# Designing a minibinder against tyrosine recombinase XerC

The target is tyrosine recombinase XerC from Alphaproteobacteria: MSQNASTSQLTSWQEGWLNWLRAERNYADHTLDGYARDVEIYLSFLHANGGTYTPPDRHDFRAFLASQQADDLGHATLARRVSAVRNFYRFGVRNGYLGDTDISWMKPPKRPHVIPKDLPQTDIKDILRIIETSGQPEWQQKRDIGFLMLLYGCGLRLSEALSLTAADIPLSNWLQITGKGGKTRDVPVLKAVADAVEDAAKACPFQPEGGESFWRSNRGGPLNARAVQRMVEAIRLKLGLPAHVTPHTLRHAFATHLLAGGGDLRAIQQLLGHASLSTTQRYTHVDSDQLLNVHKQTHPRAK

Starting binder: MSEEFREFLERLTKEEQLELLSDLHQVYQRLYLIKKKLKEKGAPEKYVKAVERAMGEVDDIEQDVMVFMFEKLYEERQ

In silico complex, binder last:
């Protein structure tokens, strides 16, 4: 396991913590072994992902929870692991291994007999910002934004969105989709979606024609489902979103936010305008703080 | 989507339509997790395929509801 210069400090902290549990809390040996393992799993996750050991970071912790859920970890085991990590940090604060800091937010997820229904609107805005600030070439950013707008704004299946051809561009008010079993349907295309797809088309350095796939991979071949799944997985990990977030999940979440009015079309168009503002575009007088206040969703901190 | 189902959806409030979407999505996600577990545990392919078929049926309903609701949104904006 690769470790940095603070490894000996972490080791001393872990040893002191386990000694305290044994001597002063009377934990049984098998419980101590489990707790030790749980903390090591967390610290190893931070190391592998460039996370912060002190002070603990909410985003790192959320990403950790997501990684554990992806491994099909049972709720009871995950809850024990979170308890061990929280206990470790509480000991650290009380015994001077880190400064006074609030760790009350370190909680296990609720019992998962029910899958979370929707992503918060704030998380959707964060997804768009992740793409905009990704460091990818601008055309790839516009492609990813356009693709997600098509997927959620038209309610398309992943395969249907991927099947768009150069001949379909520019999008009109309606798009004919060939679905399962070869059956066709017409879906309405909102102006914001058409605009995002057009922006992707204009930015694309490859020029597909006729019946060729419209969406292009980084190297110029047809974009495929695996690449989209990898994009969603990367976004999910950066934001600490649950393991069940997939392209289907994004389709549902974006569609329901738009349809419910919480993602007002004008507000989404304004967010896309801000999401397309790069570092170079910040030299103009664009007030992003005003846009952030339009439909800000308050997401209470988990306690 | 059948004309009968369209007429049914027209009788629902917007809130009821969103609730139906949410319930369908929850069922889809539950089936997805079942499929993952079956594959991880090495279940015979025919059972994995059966779950995939169920997912497809739920997705078809979900899509019809979404299309209907987007059509109504489009009418409001035109």
């Amino acid at each position: 396991m690769s470790q940095n210069a603070s490894t000996s400090q972490l080791t001393s902290w872990q040893e002191g913590w386990l000694n305290w549990l044994r001597a002063e809390r009377n934990y049984a040996d098998h419980t101590l072994d489990g707790y030790a393992r749980d903390v090591e799993i967390y610290l190893s996750f931070l190391h592998a992902n460039g996370g912060t050991y002190t002070p603990p970071d909410r985003h790192d912790f959320r990403a950790f929870l997501a990684s554990q859920q992806a491994d099909d970890l049972g709720h009871a085991t995950l809850a024990r692991r979170v308890s061990a990590v929280r206990n470790f940090y509480r000991f650290g604060v009380r015994n001077g291994y880190l400064g006074d800091t609030d760790i009350s937010w370190m909680k296990p997820p609720k019992r998962p007999h029910v899958i979370p229904k929707d992503l918060p609107q704030t998380d959707i805005k964060d997804i768009l910002r992740i793409i905009e600030t990704s460091g990818q070439p601008e055309w790839q950013q516009k492609r990813d934004i356009g693709f997600l707008m098509l997927l959620y704004g038209c309610g398309l299946r992943l395969s249907e969105a991927l099947s768009l051809t150069a001949a379909d561009i520019p999008l009109s008010n309606w798009l004919q989709i060939t679905g399962k079993g070869g059956k066709t349907r017409d879906v309405p295309v909102l102006k914001a979606v058409a605009d995002a797809v057009e922006d992707a088309a204009k930015a694309c350095p490859f020029q597909p024609e006729g019946g060729e796939s419209f969406w292009r991979s980084n190297r110029g071949g047809p974009l495929n489902a695996r690449a989209v799944q990898r994009m969603v997985e990367a976004i999910r990990l950066k934001l600490g979103l649950p393991a069940h977030v997939t392209p289907h999940t994004l389709r549902h979440a974006f569609a329901t936010h738009l349809l419910a009015g919480g993602g007002d079309l004008r507000a989404i168009q304004q967010l896309l305008g801000h999401a397309s503002l790069s570092t170079t575009q910040r030299y103009t007088h664009v007030d992003s703080d005003q846009l952030l206040n339009v439909h800000k969703q308050t997401h209470p901190r988990a306690k | 989507m059948s004309e009968e189902f369209r007429e049914f959806l027209e009788r629902l409030t917007k809130e009821e339509q969103l609730e139906l979407l949410s319930d369908l999505h929850q069922v889809y996600q539950r089936l997805y997790l079942i499929k993952k577990k079956l594959k991880e545990k090495g279940a015979p392919e025919k059972y994995v395929k059966a779950v995939e078929r169920a997912m497809g049926e739920v997705d078809d309903i979900e899509q019809d509801v979404m299309v209907f609701m987007f059509e109504k949104l489009y009418e409001e904006r035109q």

All structures and effects described here are computed, not measured.

## Glycine in place of Met69

The binder's Met69, on its third helix, rests against the target's Leu259 (residues numbered above 78 are always the target's). What does removing the side chain do?

Prediction: The variant ranks better and becomes the incumbent, the design to beat. Gly69 only grazes Leu259, while Arg77 gains contact with Leu292. Less bulk may let the helix settle differently.

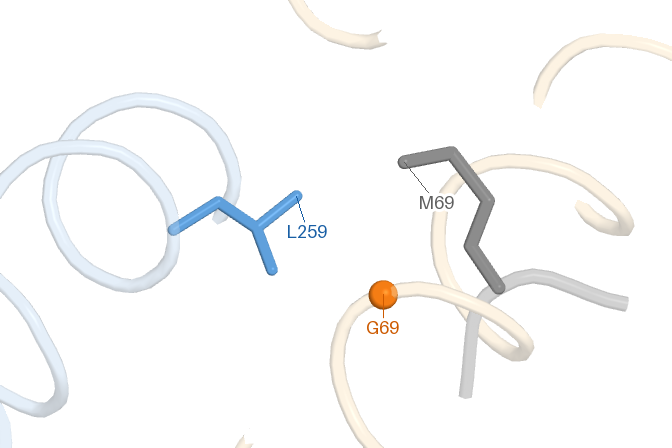
Position 69 beside Leu259, with the old methionine gray, the new glycine orange and the target blue. Dashes in these pictures mark polar contacts in a single prediction; the text goes by what most predictions agree on, which may be fewer bonds.

## Glycine in place of Arg30, glutamate in place of Phe70

Arg30, on the second helix, touches Ile115. Phe70 lies against Cys154, Ala255, Leu258 and Leu259. How does this pair fare?

Prediction: A large loss, with no reliable binding arrangement. A charge in Phe70's hydrophobic patch is probably costly, though glycine could also weaken its helix.

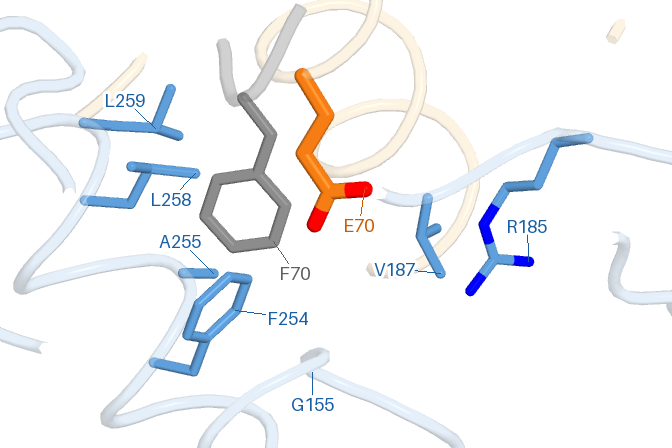
Glutamate in place of Phe70, near Ala255, Leu258 and Leu259.

## Glutamate in place of Asp59, serine in place of Leu73

Asp59 forms salt bridges with Arg157 and Arg251 and a hydrogen bond with His248. Leu73 touches Gly262 and Gly263. What follows?

Prediction: The variant comes out behind, and the binder shifts. Ser73 hydrogen-bonds to Gly263's backbone, but Glu59 loses both salt bridges and its hydrogen bond, suggesting that length matters alongside charge.

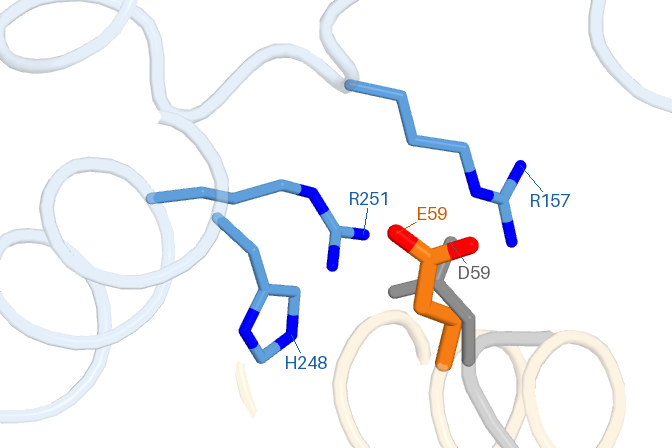
Glutamate in place of Asp59, with Arg157, His248 and Arg251.

## Tyrosine in place of Arg30, aspartate in place of Glu62

Arg30 meets Ile115, and Glu62 hydrogen-bonds to His248 and His252. Do a ring and a shorter acid help?

Prediction: The pair ranks worse. Tyr30 keeps the Ile115 contact, while Asp62 loses both hydrogen bonds, perhaps for lack of reach.

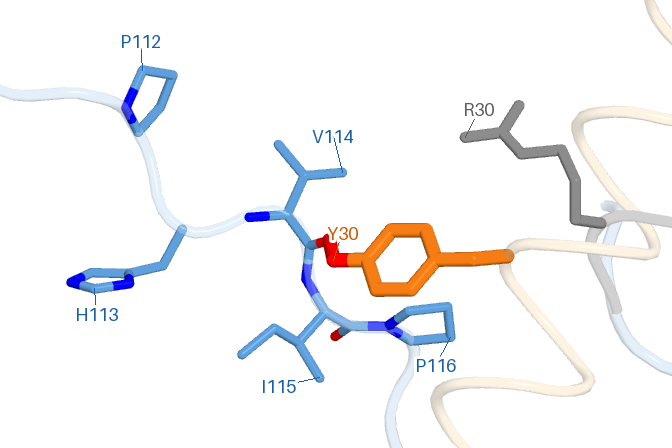
Tyrosine in place of Arg30, beside Ile115 and Pro116.

## Glutamate in place of Tyr28 and Asp59, leucine in place of Met66, asparagine in place of Arg77

Tyr28 leans on His248, Asp59 pairs with two arginines, and Met66 touches Arg251, His252 and Ala255. Arg77 reaches Gly262's backbone and Leu292. What is the combined effect?

Prediction: The variant falls far behind and has no dependable placement. Four interface positions change together, so no single cause can be identified.

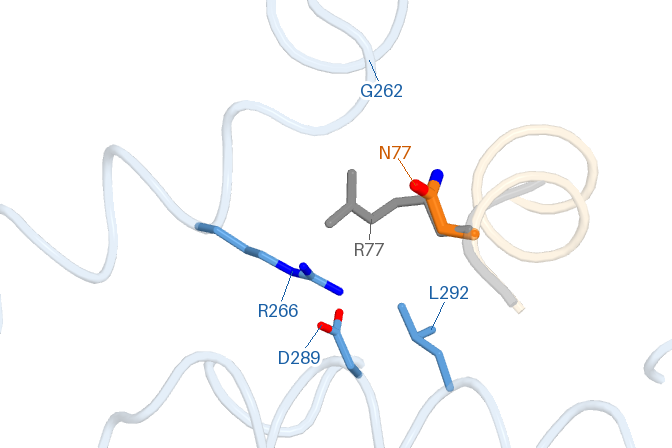
Asparagine in place of Arg77, overlaid on the earlier design's pose near Gly262 and Leu292.

## Glutamine in place of His25, aspartate in place of Gln29

His25 sits against His248, Thr249 and His252, while Gln29 brushes His244 and Thr249. Does this surface suit an amide and an acid?

Prediction: The variant ranks far worse, and its position on the target is uncertain. Losing the ring's packing or adding a charge could be responsible.

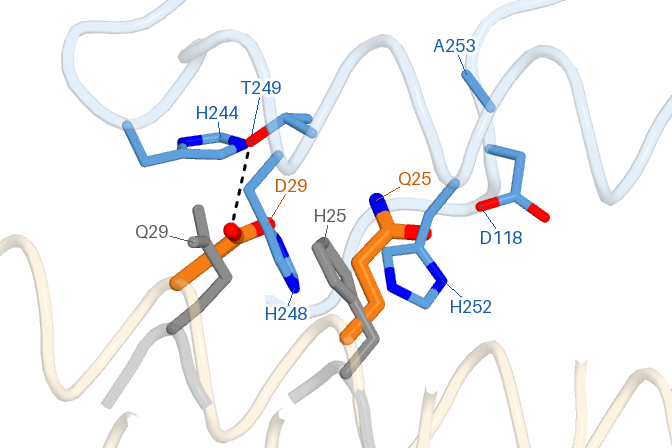
Glutamine at 25 and aspartate at 29, near His244, His248 and His252.

## Aspartate in place of Glu62 and Gln78, tyrosine in place of Val67, glutamate in place of Gly69

Glu62 bonds to two histidines, and Gln78 touches Lys296. Val67 and Gly69 skim Arg185 and Leu259, respectively. How do these substitutions compare?

Prediction: They bring a loss. Asp62 forms a salt bridge with Arg251, Tyr67 meets Arg185 and Glu69 meets Leu259. However, Asp78 has no steady partner, and the binder shifts, with Phe70 leaving Ala255 and Leu259. The new contacts apparently fail to compensate.

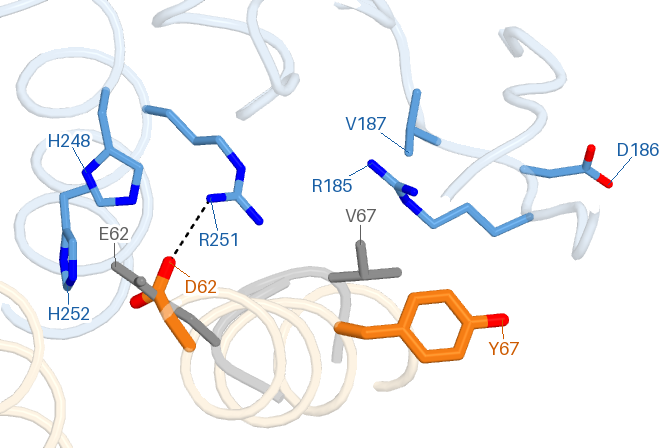
Aspartate at 62 and tyrosine at 67, with Arg185, Arg251 and His252.

## Arginine in place of Tyr74

Tyr74 rests on Pro188. Does the ring matter?

Prediction: The ranking is about level, and the incumbent stays. Arg74 finds no lasting partner, so the ring's contact seems dispensable.

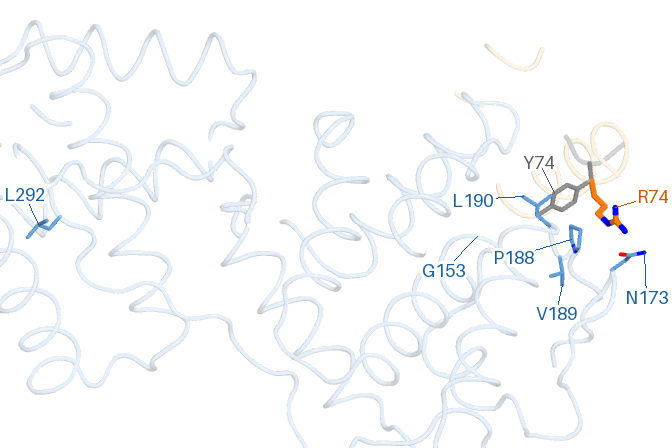
Arginine in place of Tyr74, near Asn173 and Pro188.

## Glutamate in place of Leu18, phenylalanine in place of Tyr28

Leu18 lies against Thr256 and Ala260, and Tyr28 against His248. What happens when one gains a charge and the other loses a hydroxyl?

Prediction: The variant comes out behind. Phe28 still meets His248, but Glu18 hardly reaches the target, the binder moves, and Asp59 loses its bridge to Arg157. An acid probably suits this largely nonpolar spot poorly.

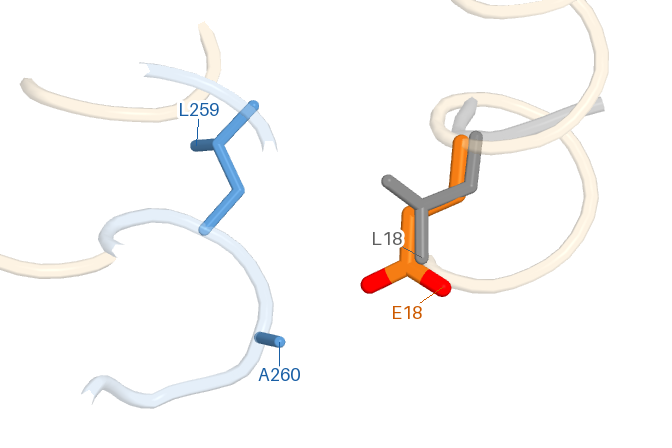
Glutamate in place of Leu18 near Leu259 and Ala260, with the old binder overlaid on the new pose.

## Glutamine in place of Glu62

Glu62 hydrogen-bonds to His248 and His252. Is its charge needed?

Prediction: Little changes, and the incumbent stands. Gln62 keeps the His248 bond, suggesting that a neutral polar group of similar length suffices.

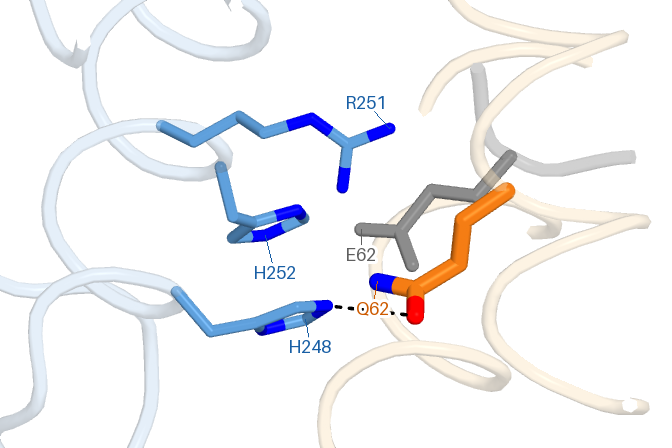
Glutamine in place of Glu62, with His248, Arg251 and His252.

## Leucine in place of His25, tyrosine in place of Gln29, glutamine in place of Glu62, arginine in place of Tyr74

His25 touches His248, Thr249 and His252, and Gln29 has only glancing contacts. Glu62 bonds to the histidines, and Tyr74 meets Pro188. How does this combination rank?

Prediction: It comes out ahead and becomes the incumbent. The binder shifts, with Leu25 against Pro116, Lys117, Asp118 and His252, and Tyr29 against Pro116, Ala243 and His244. Gln62 retains its His248 bond, and Arg74 touches Trp174. Those last two substitutions each made little difference alone, so the new packing around Pro116 is the likelier explanation.

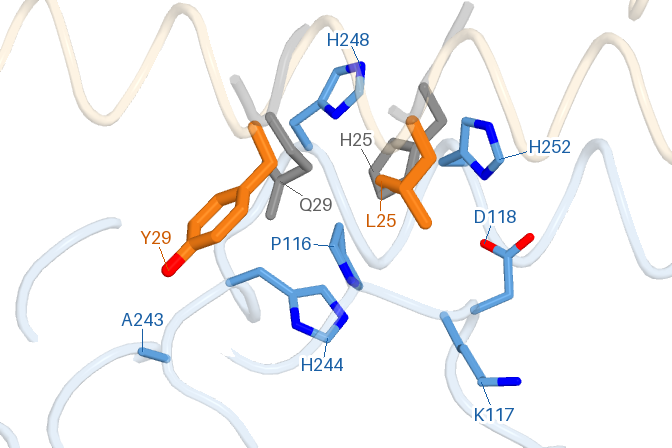
Leucine at 25 and tyrosine at 29, with Pro116, His244 and His252.

## Histidine in place of Leu73, leucine in place of Glu76

Near the binder's end, Leu73 touches Gly263 and Leu265, while Glu76 grazes Gly262. What do these replacements bring?

Prediction: A gain, and both are carried forward. His73 keeps leucine's partners, adds Pro188 and hydrogen-bonds to Gly263's backbone. Leu76 lies along Gly263 and Asp264. Together they may cover this loop more fully.

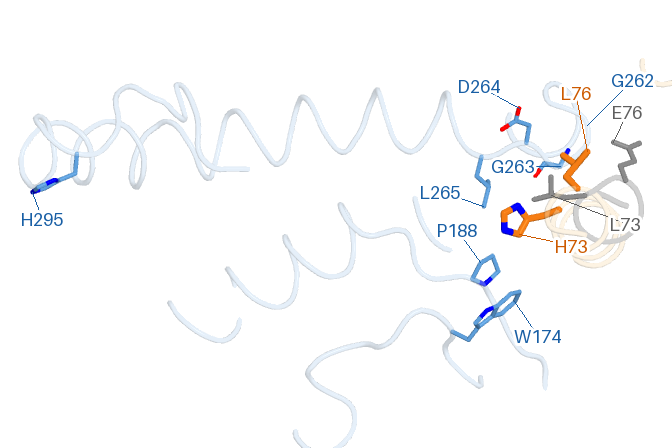
Histidine at 73 and leucine at 76, with Pro188, Gly263 and Asp264.

## Tryptophan in place of Gln62, phenylalanine in place of Met66, glutamine in place of Phe70, methionine in place of Arg74

Gln62 bonds to His248, and Arg74 skims Asp186. Met66 touches Gly155, Arg251, Phe254 and Ala255, while Phe70 meets Val187, Pro188, Phe254 and Leu258. How does remodelling this face turn out?

Prediction: The variant ranks far worse, without a credible docking position. Two added rings may crowd the interface, and glutamine gives up Phe70's hydrophobic surface.

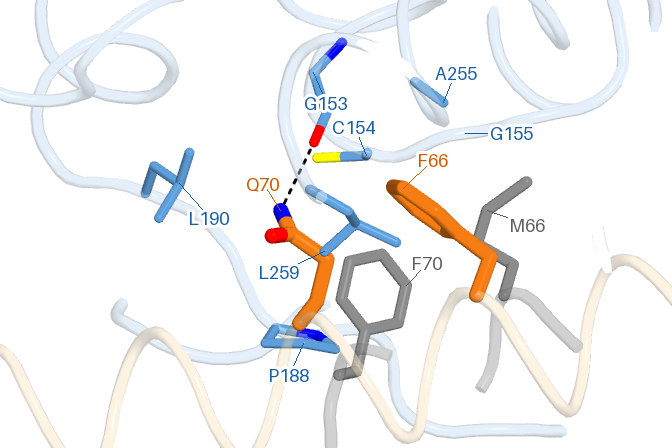
Phenylalanine at 66 and glutamine at 70, near Gly155, Pro188 and Ala255.

## Arginine in place of Gln17, aspartate in place of Gln63

Gln17 touches Leu259. Gln63 lies against Arg157 and hydrogen-bonds to Arg185. What do two new charges do?

Prediction: The variant ranks better and takes over as incumbent. Arg17 keeps the Leu259 contact, and Asp63 forms salt bridges with Arg157, Arg185 and Arg251. Matching that positive cluster is the probable reason, although neither substitution is tested alone.

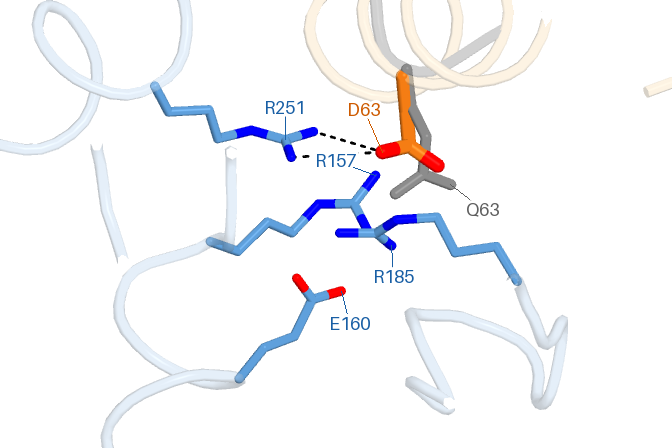
Aspartate in place of Gln63, among Arg157, Arg185 and Arg251.

## Phenylalanine in place of Leu18, methionine in place of Gly69

Leu18 contacts Thr256, Leu259 and Ala260, while Gly69 brushes Leu258, Leu259 and Gly263. What does extra bulk do?

Prediction: The variant drops far behind, and no placement is trustworthy. Crowding around Leu259 is plausible and would fit the earlier gain from removing Met69.

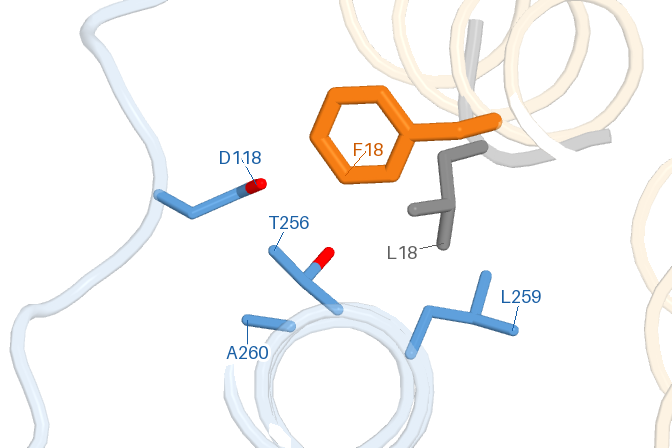
Phenylalanine in place of Leu18, near Thr256, Leu259 and Ala260.

## Methionine in place of Leu18, arginine in place of Lys37, glutamine in place of Glu57, alanine in place of Lys72

Leu18 has the same three partners, and Lys37 has no steady one. Glu57 grazes Lys180, and Lys72 grazes Gly262 and Gly263. What results?

Prediction: A large loss. Met18 keeps only Ala260, Phe68 leaves Leu259, and the other substitutions add no firm contacts. Leucine's branched shape may fit better, but the contacts do not fully explain so large a drop.

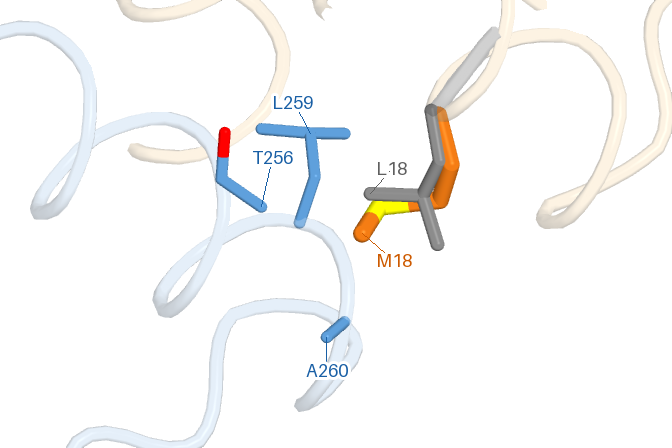
Methionine in place of Leu18, with Thr256, Leu259 and Ala260.

## What XerC wants from a binder

The best design is the variant that introduces Arg17 and Asp63, and it ranks far better than the start in the prediction: MSEEFREFLERLTKEERLELLSDLLQVYYRLYLIKKKLKEKGAPEKYVKAVERAMGEVDDIQDDVMVFGFEKHRELRQ

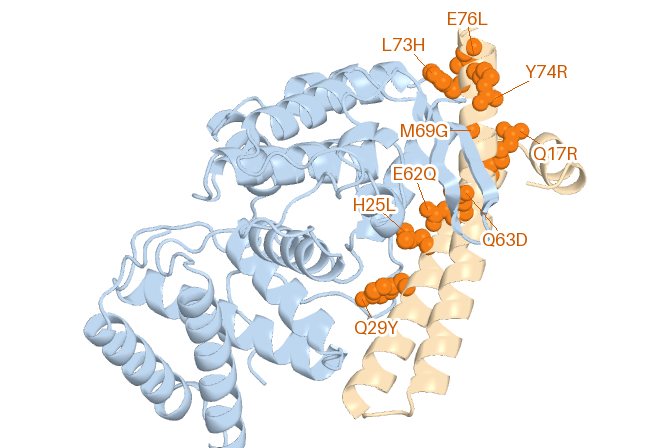
The final complex, with the target pale blue, the binder pale orange and changed side chains as orange spheres.

The predictions favor short acids at binder positions 59, 60 and 63, facing the target's Arg157, Lys180, Arg185 and Arg251. Position 62 accepts glutamate or glutamine for a hydrogen bond to His248.

They also favor hydrophobic packing along the target helix around Ala255 and Leu259, supplied by Leu18, Leu21, Met66 and Phe70, with glycine leaving room at 69. At the edges, Leu25 and Tyr29 cover Pro116, while His73 and Leu76 cover the Gly263 loop.

The substitutions to avoid appear to be polar groups at 70, replacements for Leu18 or Met66, bulk at 69, a longer acid at 59 and a shorter one at 62. Most of these are tried only alongside other changes, so each remains an inference.